Reading a nanobody interface on an Hsp90 ATPase activator homologue

The surface this nanobody covers has two main parts: a helix with aromatic and charged side chains, and a neighboring loop rich in glutamate and lysine. It belongs to a Nitrososphaeraceae protein containing an Activator of Hsp90 ATPase homologue 1/2-like C-terminal domain.

Target: MIDKDYDIIKKDIVINASVDKVFSALIDPEQLTQWFPNVATIEPRVGGKIFFRFSKEVTKEKKAHDVIGTIINIIPNKELSHTWNFTTKPDYSKETIVTWRLDQIDKDKTKLTLVHSGFTNADRLQYDEHNEGWDWYVKRLENFVETDVNGSNE

Starting nanobody: QVQLVESGGGLVQAGGSLRLSCGASGTSADPPGMGWYRQASGKQRELVASITYFGTTDYADSVKGRFTISRDNAKNTVYLQMNSLKPEDTAVYYCKATFFSGFVKSDYWGQGTQVTVSS

Here is the predicted structure of the unmutated complex.
């Protein structure tokens, strides 16, 4: 039997882009809205606030989903860690933590590690939806930073 | 409002071919997954083929080698090429698309299109 750790989601991916391009995509609202939420604001400093809105366009509830967070740690080109709270889903755990770590493999290749922690076994739907959703969004991030369109917009 | 519109069903003789298509409209969002399911009379709906936005495919064993799924991401349209059709492929074929709003998953289904394969 394979034990599953329901309190941690971990995704590892190698992205064919420099660490600065990958990191910029995590903190620049104009880039964030191309791969992740529809509306993004972020104050890129410890204690800075994050607000993400995901559109109601595709929800059956006809309701946007909002996430708020506070930056715990930010090390340029290496780490972004922040809290994660859906204000529109009261049955979700209110304080989980998302940590993004970047390791430069070479000038044009970055290892990205995503860790999302703070789930409990009572949050199985929340965990499963986030686990699947992170597969989707991490691949969107990879595609975004690896295309010439994204890399040229600076 | 997301809507899935299927086309391409009909009557065909055994050994023939059909091509189904299904377009997602009513949204600018890209669906992470699209696929085709079928339901024969008196049976449960079953997966026929699925394809992710990034091109990963999965097929039911009963259709491998005969059916090919593809998608056009610019049009949010999924296709099912059905070759070497058999009478047991007769069913209503349904398109499915999966979306995320943040991490909240929503699945949408088309109305279904009848495929009838005569012997």
């Amino acid at each position: 039997m394979i034990d599953k750790d329901y309190d941690i989601i971990k995704k590892d991916i190698v992205i064919n882009a420099s660490v600065d391009k990958v990191f910029s995509a995590l903190i620049d609202p104009e880039q964030l809205t191309q791969w992740f939420p529809n509306v993004a604001t972020i104050e890129p400093r410890v204690g800075g606030k994050i607000f993400f809105r995901f559109s109601k366009e595709v929800t059956k509830e006809k309701k946007a989903h909002d996430v708020i967070g506070t930056i715990i740690n930010i090390i340029p080109n290496k780490e972004l860690s922040h809290t994660w709270n859906f204000t529109t889903k009261p049955d979700y755990s209110k304080e989980t933590i998302v940590t993004w770590r970047l390791d430069q493999i070479d000038k044009d290749k970055t290892k990205l590690t995503l860790v999302h922690s703070g789930f409990t076994n009572a949050d199985r739907l929340q965990y499963d939806e986030h686990n699947e959703g992170w597969d989707w969004y991490v691949k969107r991030l990879e595609n975004f930073v690896e295309t010439d369109v994204n890399g040229s917009n600076e | 409002q997301v809507q899935l519109v299927e086309s391409g069903g009909g009557l065909v003789q055994a050994g023939g071919s059909l091509r189904l298509s299904c377009g997602a409209s009513g949204t600018s969002a890209d669906p992470p997954g699209m696929g085709w399911y079928r339901q024969a009379s008196g049976k449960q709906r079953e997966l026929v083929a699925s394809i992710t936005y990034f091109g990963t495919t999965d097929y039911a064993d009963s259709v491998k080698g005969r059916f090919t799924i593809s998608r056009d991401n610019a049009k949010n349209t999924v296709y099912l090429q059905m070759n070497s059709l058999k009478p047991e492929d007769t069913a209503v074929y349904y398109c499915k698309a999966t979306f995320f709003s943040g991490f909240v998953k929503s699945d949408y289904w088309g109305q279904g299109t009848q495929v009838t394969v005569s012997s």

All structures and effects on binding here come from modeling, and none has been tested at the bench. Numbering runs sequentially along each chain rather than following an antibody scheme. Substitutions are always in the binder, and each round is compared with the parent, the best design so far.

Round 1. Thr56Ile/Asp58Asn/Phe100Glu changes two CDR2 residues without steady target contacts, plus a CDR3 ring resting on the target's Glu132, Gly133 and Trp136. The variant is predicted to perform far worse than the parent, and no reliable pose emerges. Losing the ring and putting an acid beside Glu132 is a plausible cause, though the three changes cannot be separated.

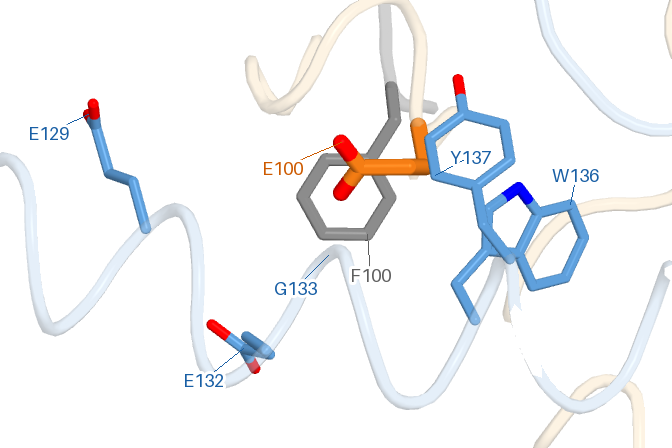
Phe100Glu near target Glu132, Gly133 and Trp136, with the old side chain gray, the new one orange and target residues blue. The close-ups each come from a single predicted structure, whose polar contacts are dashed; the text goes by what most predictions agree on, which may be fewer bonds.

Round 2. Phe54Glu/Ser101Glu/Phe103Arg alters three contact residues. The binder's Phe54 lies against target Trp136, Lys139 and Arg140, Ser101 hydrogen-bonds to the target's Ser55 backbone, and Phe103 occupies a largely aromatic pocket including Trp84, Trp134 and Tyr137. Bearing these substitutions, the binder is expected to bind far less strongly. The model cannot place it with confidence, perhaps because charges replace two well-packed rings.

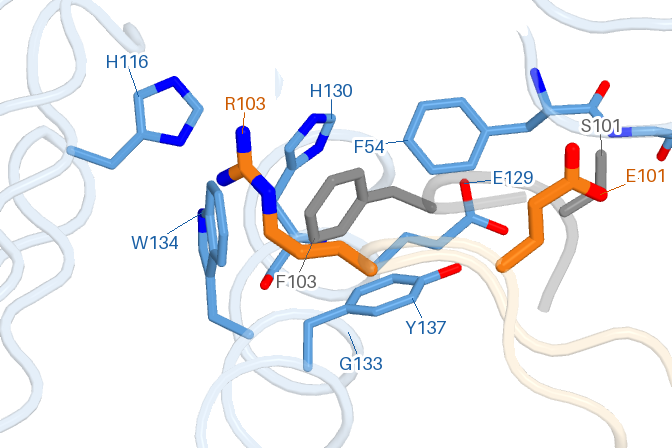
Phe103Arg and Ser101Glu, laid onto the parent's pose, near target Ser55, His130, Trp134 and Tyr137.

Round 3. Ser28Lys/Gly102Ile replaces a CDR1 serine hydrogen-bonded to target Glu57 and a CDR3 glycine whose backbone bonds to target Tyr137. In simulations, the variant is predicted to bind far less favorably than the parent and finds no convincing pose. A branched side chain may not fit where glycine sits, but the lysine could also contribute.

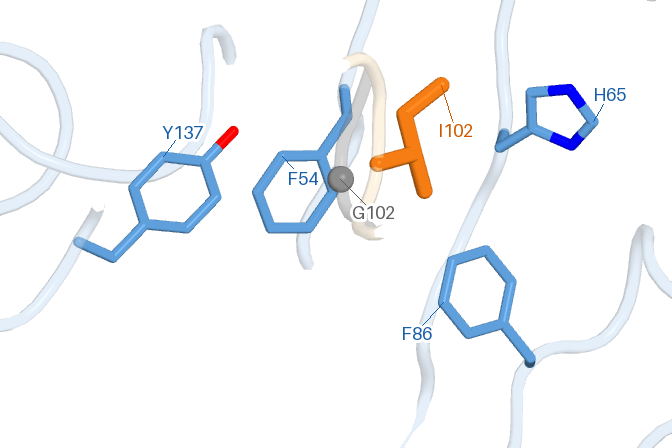
Gly102Ile among the target's Phe54, His65, Phe86 and Tyr137.

Round 4. Phe103Met changes the pocket residue, which touches target Phe36, Trp84, Phe86, Glu129, His130, Gly133, Trp134 and Tyr137. The variant is predicted to outperform the parent and takes its place. Methionine keeps all those contacts except Glu129, while the binder's Phe100 gains a backbone hydrogen bond to Tyr137 and its Val104 reaches Phe86. A flexible hydrophobic chain probably lets the loop settle more comfortably.

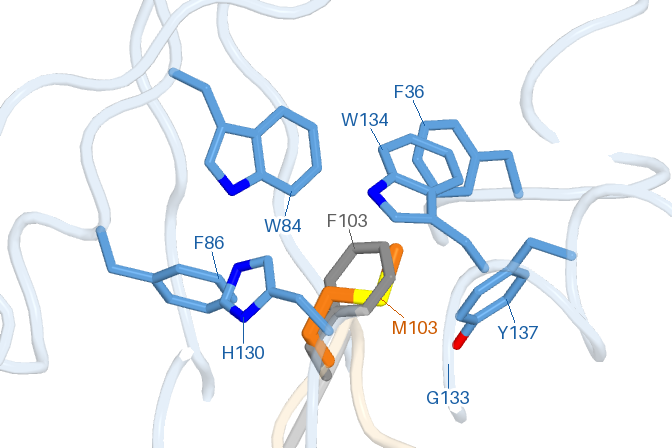
Phe103Met with target Phe36, Trp84, Phe86, Trp134 and Tyr137.

Round 5. Phe100Trp enlarges the ring lying on target Glu132, Gly133, Trp136 and Tyr137. With this substitution, predicted binding is weaker, so the parent stays. Tryptophan keeps those contacts and adds target Glu129, but the binder's Lys105 stops packing against that glutamate. In this parent, the two side chains may compete for room.

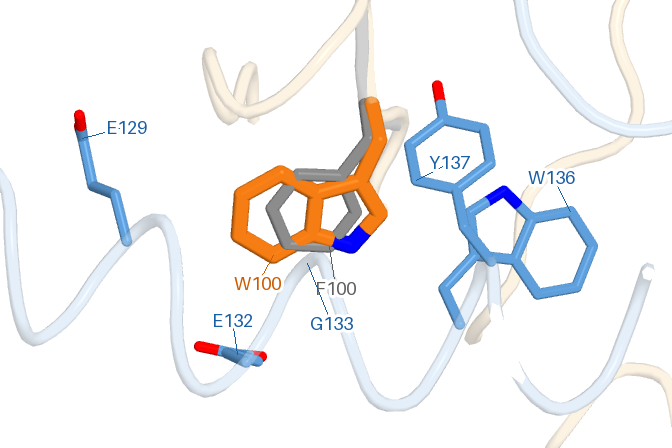
Phe100Trp beside target Glu129, Glu132, Trp136 and Tyr137.

Round 6. Ala29Gln/Pro32Asn/Ser106Tyr spans CDR1 and CDR3. Ala29 only grazes target Glu57 and Val58, Pro32 rests on Trp136, and Ser106 hydrogen-bonds to the Val58 backbone. The variant is computed to bind more favorably, and all three substitutions carry forward. Gln29 packs against Val58 and makes a backbone bond to Glu57, while Asn32 stays on Trp136, which the binder's Asp30 leaves. Tyr106 stretches along target Val58 through Glu61 and hydrogen-bonds to Glu61 and His65. That broader grip is a likely contributor, although it is not isolated here.

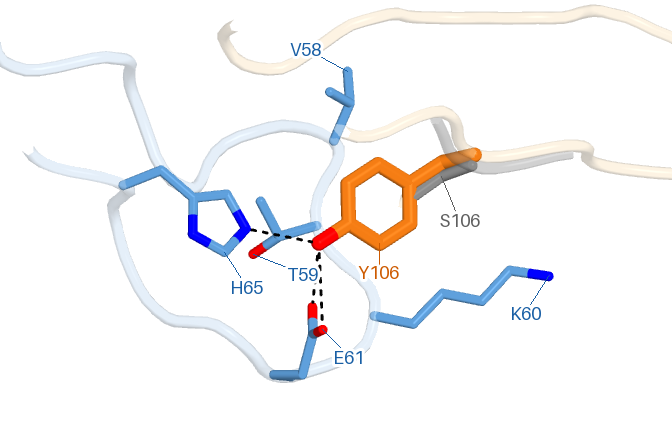
Ser106Tyr along target Val58, Thr59, Lys60, Glu61 and His65.

Round 7. In Asp30Trp/Phe54Glu/Lys105Tyr, the outgoing Asp30 merely brushes target Trp136 and Arg140, Phe54 covers both plus Lys139 and Asn143, and Lys105 contacts Glu129 and forms a salt bridge with Glu132. The variant is predicted to perform far worse than the parent. Trp30 remains peripheral, Glu54 touches only Lys139, and Tyr105 only Glu129. Nearby positive charges apparently do not let the new acid make up for the lost ring and salt bridge.

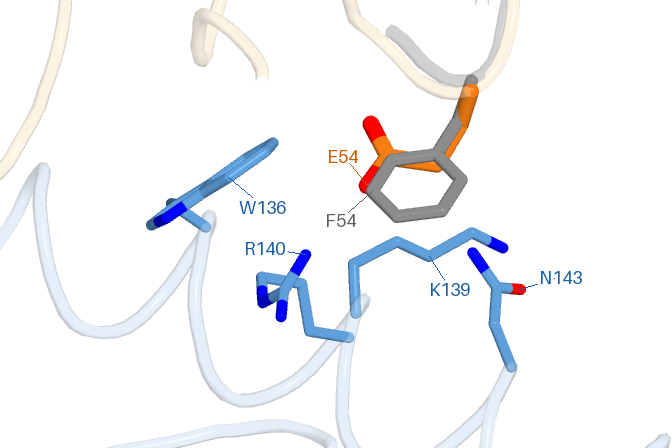
Phe54Glu near target Trp136, Lys139, Arg140 and Asn143.

Round 8. Ser28Ala/Gln29Val/Phe54Val replaces two residues holding target Glu57 and Val58, along with the CDR2 ring on the helix. The binder is expected to bind less strongly. Ala28 keeps only its backbone bond to Glu57, Val29 packs on the loop without one, and Val54 reaches only Lys139. Binder Asp30 regains Trp136 and Asn32 bonds to Glu132, but these gains seem too small to offset the losses.

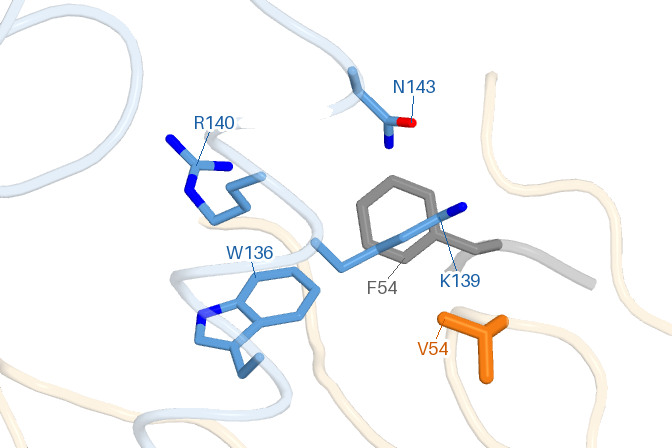
Phe54Val near target Trp136, Lys139, Arg140 and Asn143.

Round 9. Asn32Ala/Phe100Trp changes two residues that both touch target Trp136, with Phe100 also covering Glu132, Gly133 and Tyr137. In simulations of the complex, the variant is predicted to bind more favorably, and it becomes the parent. Ala32 stays on Trp136, and Trp100 again adds Glu129. Since tryptophan alone did worse in round 5, either alanine supplies the gain or the changed surroundings suit the larger ring.

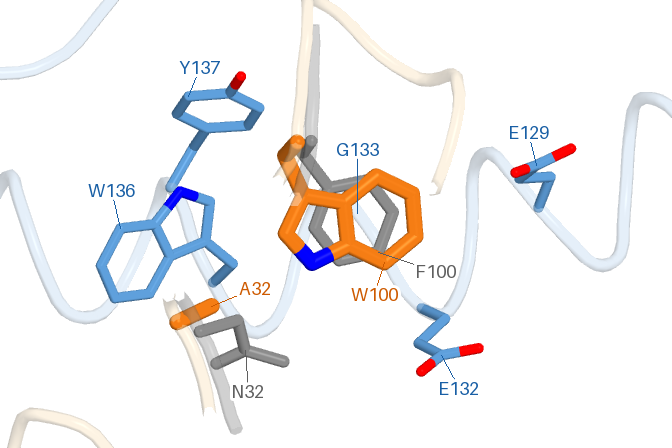
Phe100Trp and Asn32Ala with target Glu129, Glu132, Trp136 and Tyr137.

Round 10. Ser101Glu, now on its own, removes the hydroxyl bonded to the target's Ser55 backbone. Predicted performance falls below the parent's. Glutamate lies against Ser55 and Val58 without that bond. Although binder Trp100 gains a backbone bond to Tyr137, Thr27 and Ser28 each lose a bond to target Glu57, and Met103 loses Trp84. A longer, acidic side chain probably unsettles the fit around Glu57.

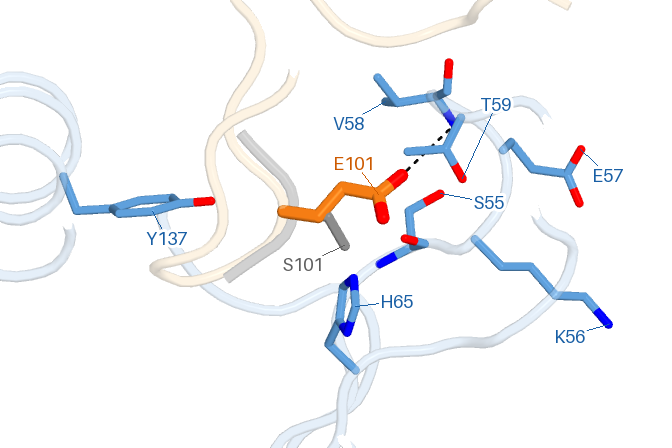
Ser101Glu beside target Ser55, Glu57 and Val58.

Round 11. Tyr106Ile/Tyr108Leu swaps out both tyrosines on the target loop: Tyr106 bonds to Glu61 and His65, while Tyr108 bonds to the Val58 backbone and packs against Val58 and Lys60. Binding is computed to weaken. Ile106 reaches only Val58 and Thr59, Leu108 hardly meets the target, and binder Asp107 loses its backbone bond to Lys60. Binder Asp30 gains a salt bridge to Arg140 and Trp100 a bond to Tyr137, yet the loop seems to need tyrosine's reach and hydroxyl.

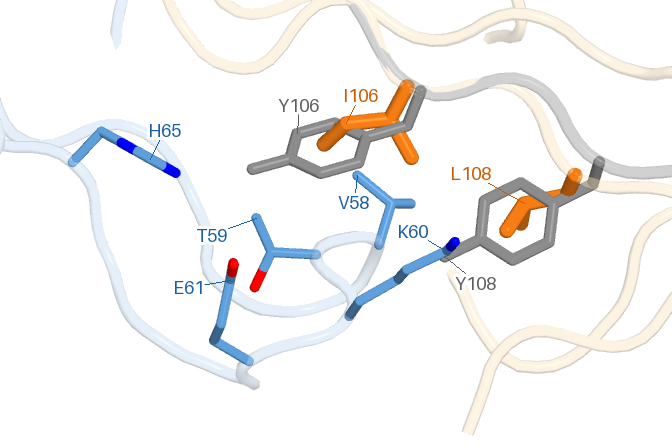
Tyr106Ile and Tyr108Leu along target Val58, Lys60, Glu61 and His65.

Round 12. Thr27His/Tyr106Thr changes a threonine that bonds to target Glu57 and touches Val58, together with the tyrosine spanning Val58 through Glu61. The variant's predicted binding is far less favorable than the parent's. His27 retains only Val58, Thr106 touches only Lys60, and binder Trp100 slips off Glu129. Losing hydrogen bonds at two points on the target loop may explain the size of the drop.

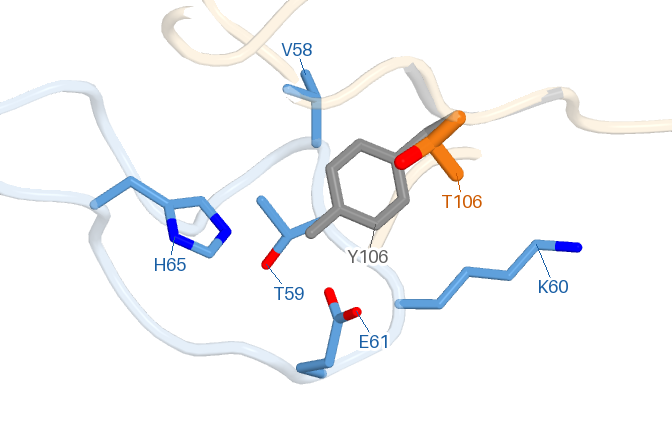
Tyr106Thr along target Val58, Lys60, Glu61 and His65.

Round 13. Trp100Phe restores the original ring where tryptophan covers target Glu129, Glu132, Gly133, Trp136 and Tyr137. The variant is predicted to perform on par with the parent, which is retained. Phenylalanine gives up Glu129 but makes a backbone bond to Tyr137. This points to Asn32Ala as the useful change in round 9, though the contacts do not show why.

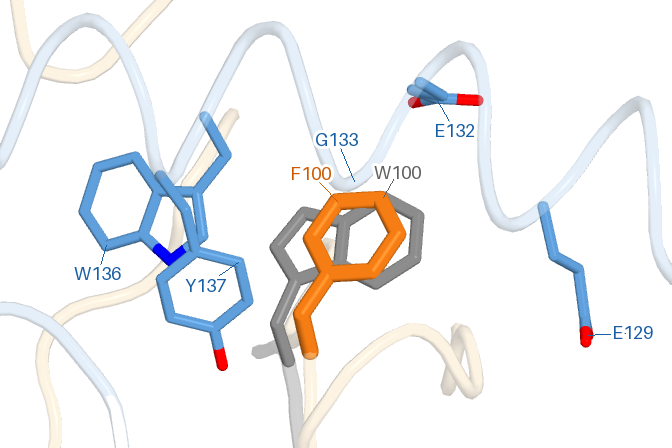
Trp100Phe beside target Glu129, Glu132, Trp136 and Tyr137.

Round 14. Tyr53Lys/Lys105Ser/Tyr106Trp replaces a CDR2 ring on target Trp136, the lysine paired with Glu132, and the tyrosine bonded to Glu61 and His65. The binder is expected to bind far less strongly, and it adopts a different pose. Lys53 now pairs with Glu132, Ser105 bonds to target His65, Lys89 and Glu129, and Trp106 only skims His65. With the whole binder shifted, no single substitution can be blamed.

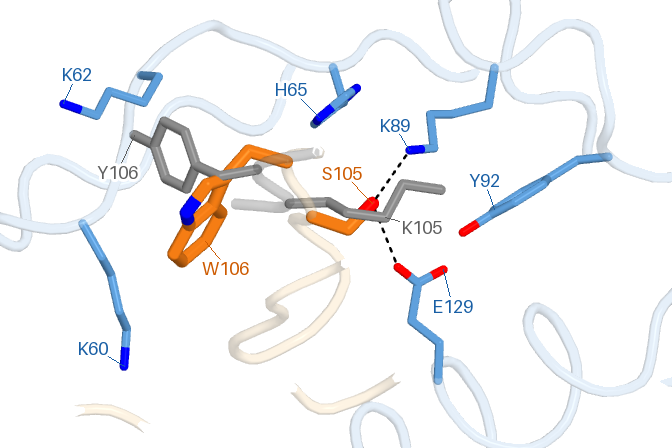
Tyr106Trp and Lys105Ser, with the parent laid onto the new pose, near target Lys60, His65, Lys89 and Glu129.

Round 15. Met103Val shortens the side chain touching target Trp84, His130, Gly133, Trp134 and Tyr137. In simulations, the variant is predicted to bind less favorably than the parent. Valine picks up Phe86 but loses both tryptophans, so it is probably too short to fill the pocket.

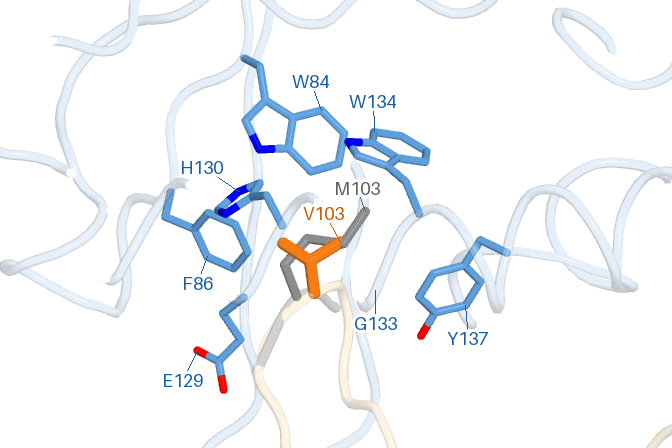
Met103Val with target Trp84, Phe86, Trp134 and Tyr137.

The best design overall comes from round 9 and carries Ala29Gln/Pro32Ala/Phe100Trp/Phe103Met/Ser106Tyr. It is predicted to bind far better than the start, with a confidently modeled interface.

Final nanobody: QVQLVESGGGLVQAGGSLRLSCGASGTSQDPAGMGWYRQASGKQRELVASITYFGTTDYADSVKGRFTISRDNAKNTVYLQMNSLKPEDTAVYYCKATFWSGMVKYDYWGQGTQVTVSS

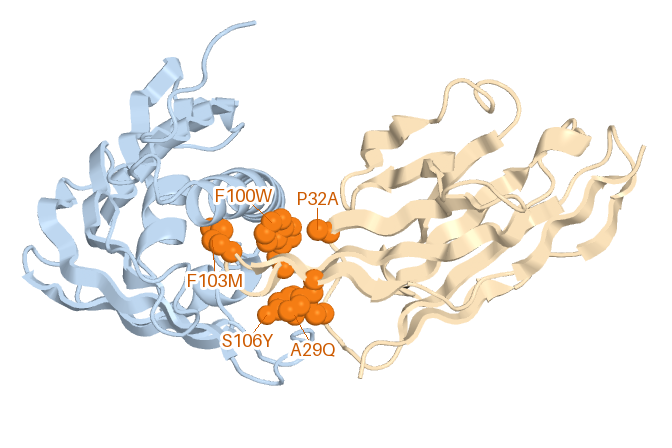
The final complex, with the target pale blue, the binder pale orange and side chains that differ from the start as orange spheres.

So what does this target want? The predictions favor a long, flexible hydrophobic residue at binder position 103, where methionine beats both phenylalanine and valine. Against the target helix, they favor rings at 53, 54 and 100, with either phenylalanine or tryptophan at 100 once 32 is alanine, and Lys105 opposite Glu132. On the target loop, they favor hydroxyls: small ones at binder positions 27, 28 and 101, and tyrosines at 106 and 108.

The predictions argue against glutamate at 101 and valine at 103. They also discourage charges in place of the packed rings, bulk at Gly102 and replacement of the loop-binding tyrosines, although that evidence, like the case for keeping residues 27, 28 and 105, comes from combined substitutions.